Mutational analysis of an antibody Fv modelled against a manganese transport regulator

The site on this manganese transport regulator from the Terrabacteria group posed a mixed chemical problem. It combined helices bearing acidic and basic side chains with loops that offered both nonpolar surface and exposed backbone. An antibody had to cover the nonpolar parts while replacing the water it stripped from the polar ones. All structures and binding outcomes reported here were computed, and none was measured.

Target sequence: MSKAALTDSIQDYLKGIYKLSAEGGVTSVSALARQQGVSPASASAMVKKLAALELADHQPYGGVVLTRSGEQVALEIIRHHRLLELYLAETLGVHVDDVHDEADRLEHVISEELEARIDRALGFPTHDPHGDPIPDAELRWPRSSALG

Starting Fv: VH: QVQLQQSDAELVKPGASVKISCKASGYTFKNYSIHWVKQKPEQGLEWIGYIQLNYGTTKYNEKFKGKATLTADKSSSTAYMQLNSLTSEDSAVYFCKMIVGYYWGQGTTLTVSS VL: DIVMTQSQKFMSTSLGNRVSVTCKASQNIFSFLAWFQQKPGQSPKTLIYSASIRHSGVPDRFTGSGSGTDFTLTINNVQSEDLAEYFCQQEKILPLTFGGGTKLEIK

Backbone model:
């Protein structure tokens, strides 16, 4: 699935489902509606759209899970966001408390080439200015290791 | 000014292990990594991997997994590379570097000889 | 892994001449290419990054060009201190990979 076919809203929903799932809870339409600040009807309609795009699947009792494709999109947006936060803080001097809103505005629009430039300019970073891990170019999480 | 100071040359026997150090000073970035590069005269330059000093996170070239182990001591701003089960193929000059700003250590020559 | 190829292992020239060192990537790396100079017994020194941007302190006679898969380092008005080996390196994706090097000899 080309990222160019996905709206900002679709991308935000995929990122949201990923984050709710990472917190260990059941990702539901109602939880997603609260997170996104929309009605349960709107969240339900978007989940149906995500399912039609093969980016998410329905689960029993109103549950939602990402497909492998949906997970990859979510991880890419998380990577854009965290790279942008680090770039804003480290290179442009934006205060760490202010980077989140700017990164939210920009995360949907950066190109593959710009992402790679930011990544290289920062030295292939592993963590953002808040200490959160950054997925790498293969969308894998960093490891802490005394061993490789 | 940024400086990367590596440990002295090593002469070791086959089968042994060695630990090369790289101490960083004069830097202003919080979130940086130390990369390691191997150079043999006939084989050129090979990237080994890196370690991010603040978090201890690593990334390795697949060719060096099992051969090299990267660690760091955050309090002394020192990165380490351990090379295990040494053979003559490990004889080389090893550099540490920061790719942000293009700072290189002076190199550490490793000679593996019986 | 991205394979970087420098097809000329040796080049010979005279002082004042112009030489071109080439480097080819096995896949599109946009402009994520650096050129390094290494003199005998020394650490590498960065000449060019982002394919065409001279690193601080590098003389104007060194220029980089190309994008995508084909890249060139051009040395105009070759000086005696340019006796060195020249390596390209891609900077797009880990593992970082280097060309095999080109040794420049001055007659």
């Amino acid at each position: 699935m080309s990222k160019a076919a996905l709206t900002d809203s679709i991308q935000d929903y995929l990122k949201g489902i990923y984050k709710l799932s990472a917190e260990g809870g059941v990702t539901s339409v109602s939880a997603l509606a609260r997170q996104q600040g929309v009605s349960p009807a709107s969240a339900s309609a978007m989940v149906k759209k995500l399912a039609a795009l093969e980016l998410a699947d329905h689960q029993p009792y109103g549950g939602v899970v990402l497909t492998r494709s949906g997970e990859q999109v979510a991880l890419e947006i998380i990577r854009h966001h965290r790279l942008l936060e680090l770039y804003l803080a480290e290179t442009l001097g934006v205060h760490v408390d202010d980077v989140h809103d700017e990164a939210d505005r920009l995360e949907h629009v950066i190109s593959e080439e710009l992402e790679a430039r930011i990544d290289r300019a920062l030295g292939f970073p592993t963590h953002d200015p808040h200490g959160d891990p950054i997925p790498d170019a293969e969308l894998r999480w960093p490891r802490s290791s005394a061993l490789g | 000014q940024v400086q990367l100071q590596q440990s002295d040359a090593e002469l070791v026997k086959p089968g042994a292990s060695v630990k090369i150090s790289c101490k960083a000073s004069g830097y202003t970035f919080k979130n940086y990594s130390i990369h390691w590069v191997k150079q043999k005269p006939e084989q050129g330059l090979e990237w080994i991997g890196y370690i991010q000093l603040n978090y201890g996170t690593t990334k390795y070239n697949e060719k060096f997994k099992g051969k090299a182990t990267l660690t760091a001591d955050k309090s002394s701003s020192t990165a380490y590379m351990q090379l295990n089960s040494l053979t003559s193929e490990d004889s080389a000059v090893y550099f540490c570097k920061m790719i942000v700003g293009y700072y290189w250590g002076q190199g550490t020559t490793l000679t593996v000889s019986s | 892994d991205i394979v970087m190829t420098q097809s000329q292992k040796f080049m010979s020239t005279s002082l004042g001449n112009r030489v071109s060192v080439t480097c080819k990537a096995s896949q599109n790396i946009f402009s994520f290419l650096a050129w390094f100079q290494q003199k005998p017994g020394q650490s590498p020194k960065t000449l060019i990054y982002s394919a065409s941007i001279r690193h601080s302190g590098v003389p104007d006679r060194f220029t980089g060009s190309g994008s995508g898969t084909d890249f060139t380092l051009t040395i105009n008005n070759v000086q005696s201190e340019d006796l060195a080996e020249y390596f390209c390196q891609q900077e797009k994706i880990l593992p970082l990979t280097f060309g095999g090097g080109t040794k420049l000899e001055i007659k």

Residues are numbered sequentially along each chain, not by an antibody scheme. H: and L: mark the binder's heavy and light chains, and residues without a prefix belong to the target.

In the starting model, CDR-L1 lay along the helix carrying E113, A116, R117 and R120, and L:E91 formed a salt bridge with R120. Both chains contacted F124 in the following loop. CDR-H2 reached T126 and H127, and its H:K59 paired with D136. This design served as the first lead.

Mutant 1 combined H:F29Y and H:N31W in CDR-H1 with H:Q52S and H:Y55I in CDR-H2. H:F29 had no persistent contact, H:N31 grazed L86, E90, P125 and H127, H:Q52 brushed T126, and H:Y55 packed against H127. As far as predicted binding went, the set was detrimental, and the starting design was kept. The mutant could not be placed reliably on the target. Crowding by tryptophan and loss of the ring beside H127 were both plausible causes, but neither was isolated.

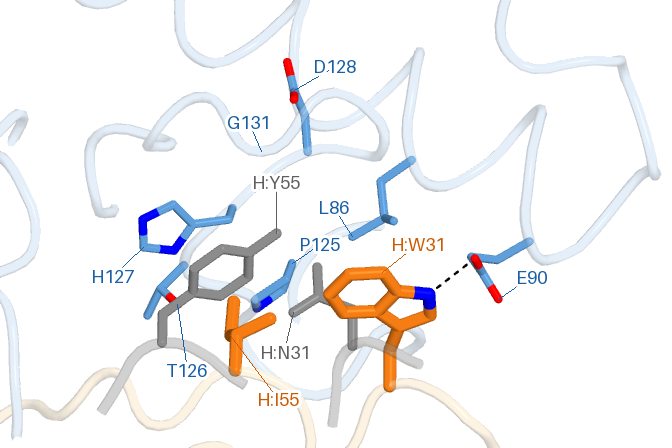
H:N31W and H:Y55I are shown near L86, E90 and P125 to D128, with old side chains in gray, new ones in orange and target residues in blue. Dashes in these pictures mark polar contacts in a single prediction; some don't hold up in repeat predictions, and the text doesn't count them.

Mutant 2 carried L:F30W and L:S31D in CDR-L1, where L:F30 had rested on E113 and L:S31 had hydrogen-bonded to R117. The predicted strength of binding grew, and this mutant became the current lead. L:W30 covered A116 as well as E113, and L:D31 formed a salt bridge with R117, while the backbone of H:I99 lost its hydrogen bond to R120. A carboxylate complements arginine in both charge and geometry, which probably helped, although the larger ring may also have contributed.

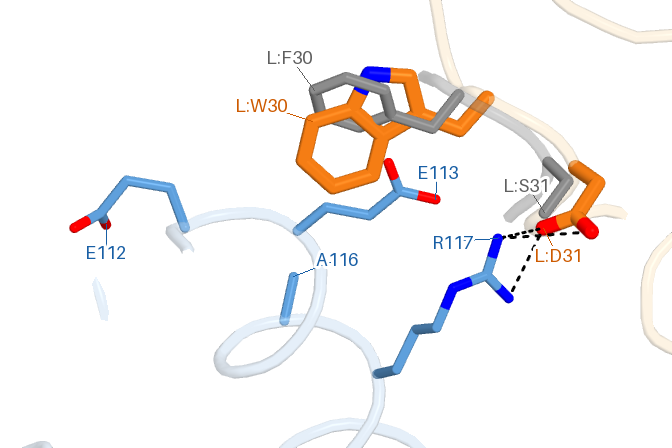
L:F30W and L:S31D are shown with E112, E113, A116 and R117.

Mutant 3 brought together H:N31D, H:Y55L, H:V100T and L:F32G. In the current lead, H:N31 touched L86, H:Y55 lay against H127 and G131, H:V100 of CDR-H3 met L122, and L:F32 covered A116, R117 and R120. The modelled complex appeared far less stable than that of the lead, and the mutations were dropped. No dependable pose emerged. Removing two aromatic rings and making a nonpolar contact more polar may have weakened several parts of the interface at once.

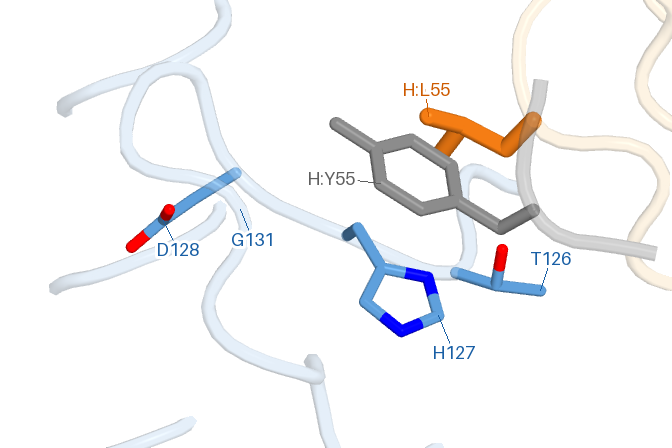
H:Y55L is shown with T126, H127, D128 and G131.

Mutant 4 contained H:N31D, H:Q52T and H:T57Y. H:N31 had contacted L86 and H:Q52 had skimmed P125 and T126. H:T57 had hydrogen-bonded to T126 while nestling among T126, H127, P142 and R143. These mutations produced a large decline in predicted binding and were not retained. The binding mode was again uncertain. Tyrosine may have been too large for the space between the loops, and aspartate at H:31 may have been repelled by nearby E90.

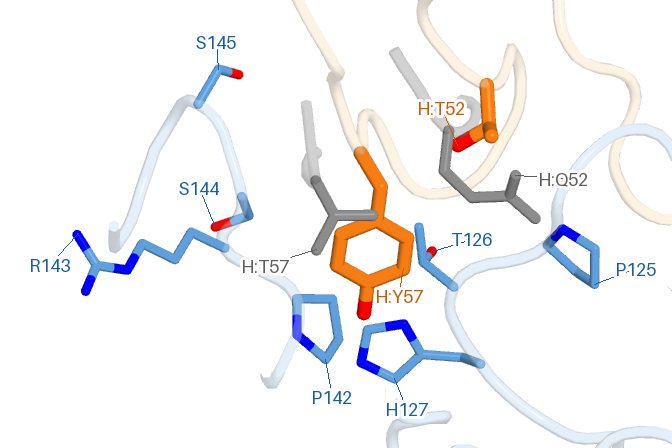
H:T57Y and H:Q52T are shown with P125 to H127 and P142 to S145.

Mutant 5 introduced H:F29S, H:Q52T, H:T58A and L:L94F. H:F29 had no lasting contact, and H:Q52 only skimmed P125 and T126. H:T58 shared a backbone hydrogen bond with R143 and touched S145, while L:L94 of CDR-L3 packed against F124. Predicted affinity rose, and all four mutations passed into the new lead. H:S29 hydrogen-bonded to E90, H:T52 settled against T126, and H:A58 kept both contacts of the threonine. L:F94 offered F124 an aromatic partner, although L:L96 no longer reached it. The backbone of framework residue H:L70 also bonded to S145. Credit could not be divided, but H:Q52T was evidently compatible with a gain, which shifted suspicion in mutant 4 toward its companions.

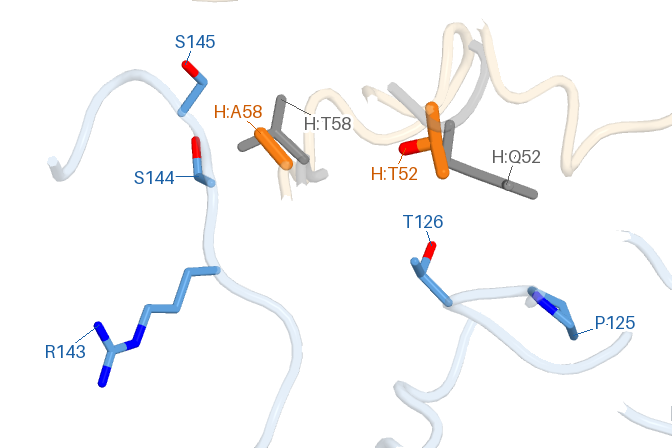
H:T58A and H:Q52T are shown with P125, T126 and R143 to S145.

Mutant 6 combined H:G56S, L:L33K and L:F94G. H:G56 had bonded to S145 backbone to backbone, L:L33 had only marginal contact with R120, and L:F94 had lain against F124. The mutant was expected to bind more weakly than the current lead and was set aside. H:S56 kept the backbone bond and added another to S145, whereas H:Y60 lost its own. L:K33 remained marginal, and L:G94 made no sustained contact. Uncovering F124 was a likely cost, as was placing lysine at a position that usually faces the antibody core.

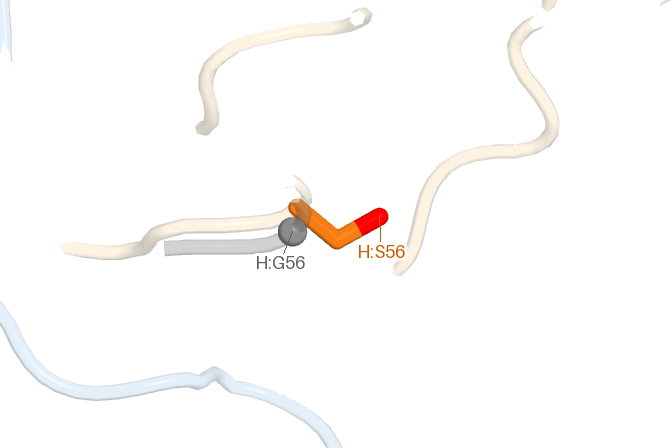
H:G56S is shown alone, with no target residue close enough to be drawn.

Mutant 7 paired H:T57S with L:W30Y. H:T57 had packed against T126, P142 and R143, and L:W30 against E113 and A116. For predicted binding, the pair was beneficial, and it became the current lead. Both side chains touched less than before, H:S57 keeping only T126 and L:Y30 only E113. However, H:T52 gained a hydrogen bond to T126, and R120 gained one from H:Y102 along with a salt bridge to L:E91. The smaller residues may have let their neighbours seat better. This would also fit the result with bulky H:Y57 in mutant 4.

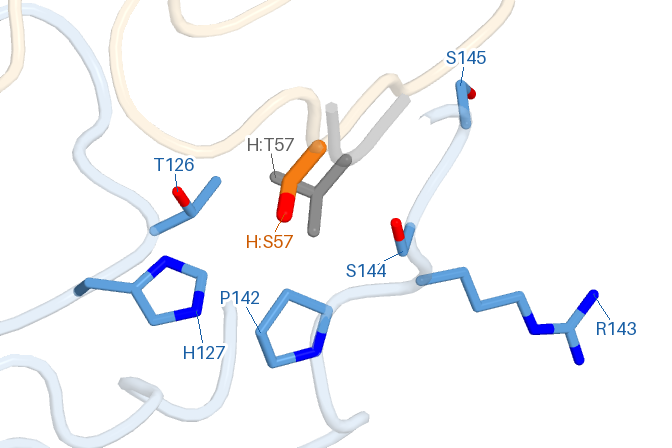
H:T57S is shown with T126, H127 and P142 to S145.

Mutant 8 carried L:H55Y in CDR-L2 and L:I93V in CDR-L3, at positions with no regular target contact. The predicted strength of binding persisted at about the same level, and the lead was unchanged. Neither new side chain engaged the target, which probably explained the tolerance. H:Y50 lost its packing against F124 and H:T52 its bond to T126, without evident cost.

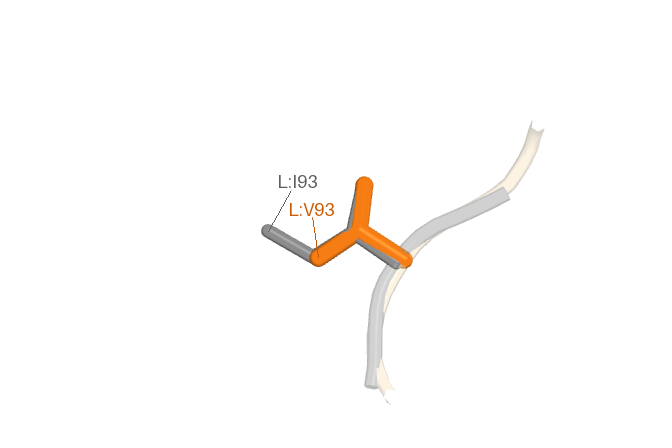
L:I93V is shown alone, with no target residue within drawing range.

Mutant 9 comprised H:S29H, H:Y55H, H:S57D and H:A58Q. The original residues had, respectively, hydrogen-bonded to E90, packed against H127, touched T126 and paired with the R143 backbone. The complex appeared less stable in the model than that of the current lead, and the set was rejected. H:H29 only grazed E90. H:H55 still met H127, H:D57 hydrogen-bonded to T126 and H127, and H:Q58 kept the backbone pairing. Meanwhile, H:N31 lost hydrogen bonds to the backbone of T126 and H127, and H:Y50 lost one to that of F124. The new bonds apparently did not repay these losses or the cost of desolvating an aspartate.

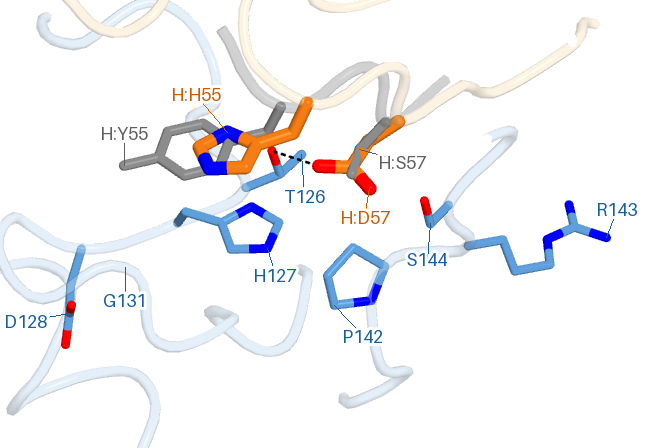
H:S57D and H:Y55H are shown with T126 to D128, G131 and P142 to S144.

Mutant 10 combined H:S33N, L:F32L and L:H55Y. H:S33 of CDR-H1 had hydrogen-bonded to the G123 backbone, L:F32 had covered A116, R117 and R120, and L:H55 had no contact. The mutations brought no clear shift in predicted binding, so the lead stood. H:N33 bonded to the backbone of both G123 and F124, but H:Y50 exchanged its contacts with F124 for packing against T126, and H:T52 lost its bond to T126. L:L32 covered the same three residues as phenylalanine. Gains and losses may have cancelled.

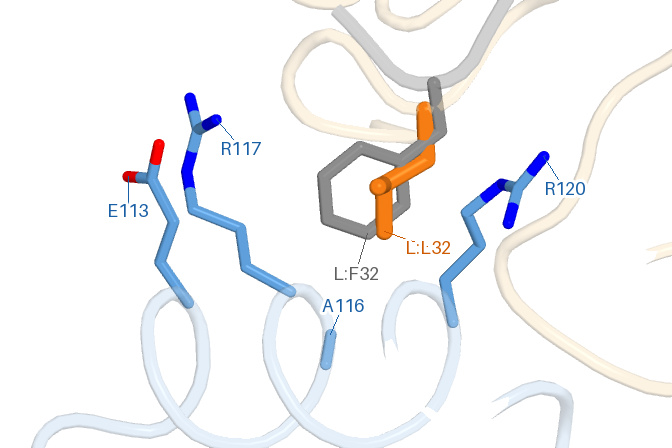
L:F32L is shown with E113, A116, R117 and R120.

Mutant 11 joined H:N54Y, at a CDR-H2 position without stable contact, to L:F32L, again replacing the ring over A116, R117 and R120. Predicted affinity stayed level, and neither mutation was adopted. H:Y54 did not engage the target, and L:L32 once more preserved the packing. Given the result with glycine in mutant 3, this position seemed to need nonpolar bulk, aromatic or otherwise, to cover the alanine and the hydrocarbon stems of the arginines.

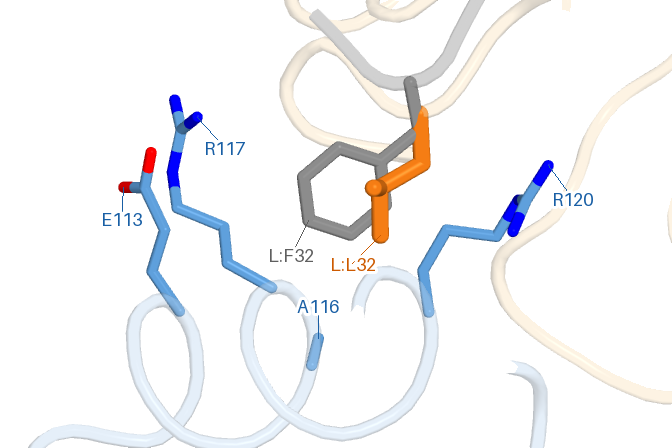
L:F32L is shown beside the helix residues E113, A116, R117 and R120.

Mutant 12 contained H:Y32Q, H:S33N and L:H55Y. Of the original residues, only H:S33 had a consistent contact, its bond to the G123 backbone. The mutant was predicted to bind more strongly than the current lead and replaced it. H:N33 again bonded to both G123 and F124, a reach that suited its longer amide side chain. H:Y50 again shifted from F124 to T126, and H:T69 gained contact with L147. Neither H:Q32 nor L:Y55 engaged the target. Mutant 10 had shared two of these mutations without a gain, so the difference lay in adding H:Y32Q, keeping L:F32, or both. The contacts did not reveal which.

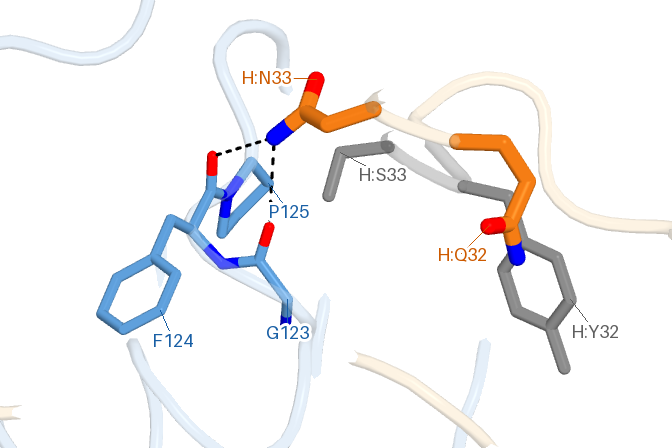
H:S33N and H:Y32Q are shown with G123, F124 and P125.

Mutant 13 restored two starting residues through L:D31S and L:F94L. L:D31 had formed the salt bridge with R117, and L:F94 had packed against F124. In terms of predicted binding, the reversion was detrimental and was not kept. L:S31 made a neutral hydrogen bond to R117, and L:L94 still touched F124. H:Y50 regained its F124 contacts, while H:T52 lost its bond to T126. The result agreed with mutants 2 and 5 in suggesting that the charge pair, the aromatic pair or both were useful.

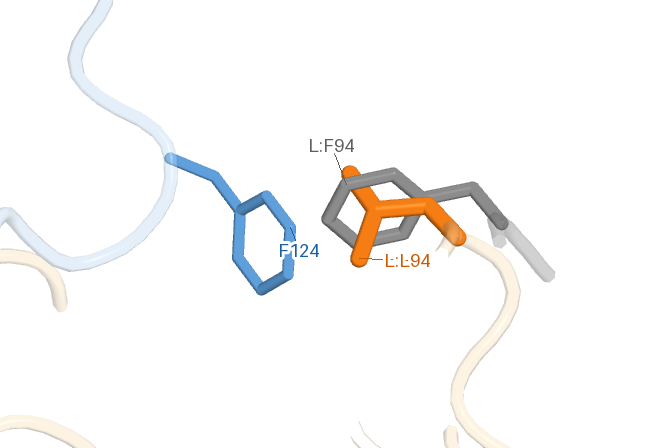
L:F94L is shown with F124.

Mutant 14 replaced two CDR-H2 tyrosines through H:Y50V and H:Y55N. They had packed against T126 and H127, respectively. The predicted strength of binding shrank sharply, and the current lead was retained. H:V50 no longer held the target, although H:N55 touched H127 and hydrogen-bonded to it. H:N31 lost its packing against P125 and its bonds to the T126 and H127 backbone. The two rings may have held this loop in register with CDR-H1, a role that scattered new contacts did not fill.

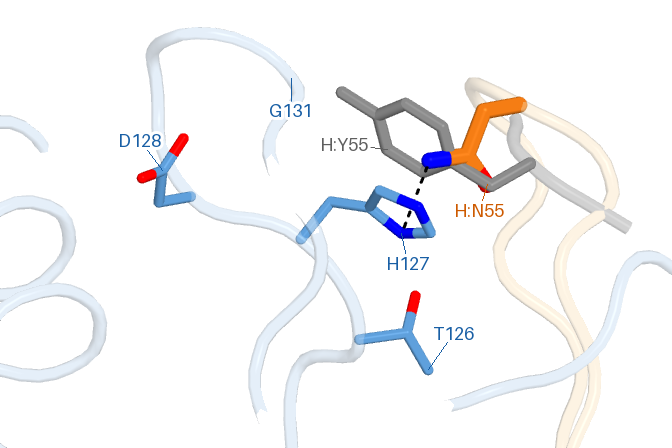
H:Y55N is shown with T126, H127, D128 and G131.

Mutant 15 paired H:Y55K with L:F32N. H:Y55 had rested on H127, and L:F32 on A116, R117 and R120. The computed complex appeared far less stable than that of the current lead, and the pair was discarded. No trustworthy pose was obtained. Flexible, charged lysine and small, polar asparagine were probably poor substitutes for broad packing surfaces, though their separate effects were unknown.

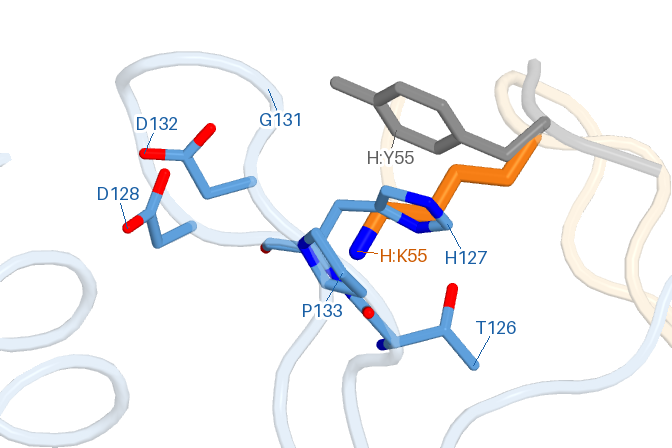
H:Y55K is shown laid onto the lead's pose, with T126 to D128 and G131 to P133.

The best design overall was mutant 12, which had a confidently modelled interface and was predicted to bind far better than the start. It carried H:F29S, H:Y32Q, H:S33N, H:Q52T, H:T57S, H:T58A, L:F30Y, L:S31D, L:H55Y and L:L94F.

Final Fv: VH: QVQLQQSDAELVKPGASVKISCKASGYTSKNQNIHWVKQKPEQGLEWIGYITLNYGSAKYNEKFKGKATLTADKSSSTAYMQLNSLTSEDSAVYFCKMIVGYYWGQGTTLTVSS VL: DIVMTQSQKFMSTSLGNRVSVTCKASQNIYDFLAWFQQKPGQSPKTLIYSASIRYSGVPDRFTGSGSGTDFTLTINNVQSEDLAEYFCQQEKIFPLTFGGGTKLEIK

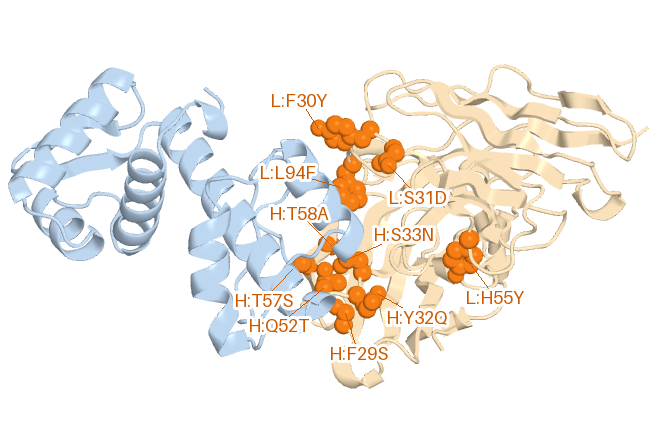
The whole final complex is shown with the target in pale blue, the binder in pale orange and side chains that differ from the start as orange spheres.

On the helix, the predictions favored acidic partners for the arginines, L:D31 for R117 and L:E91 for R120, beside an aromatic residue at L:30 and phenylalanine or leucine at L:32. In the loop, they favored L:F94 against F124 and tyrosines at H:50 and H:55 against T126 and H127. Asparagines at H:31 and H:33 bonded to the exposed backbone from G123 to H127. Small hydroxyl residues suited H:29, facing E90, and H:52 and H:57, facing T126. Backbone pairing with R143 and S145 and the H:K59 salt bridge to D136 completed the interface.

Because mutations were always tested in groups, these preferences remained inferences. The predictions argued against replacing H:Y55 or H:N31, since every mutant that did so fared worse. They also disfavored glycine or asparagine at L:32, a smaller residue at L:94 or H:50, and bulk or negative charge at H:57.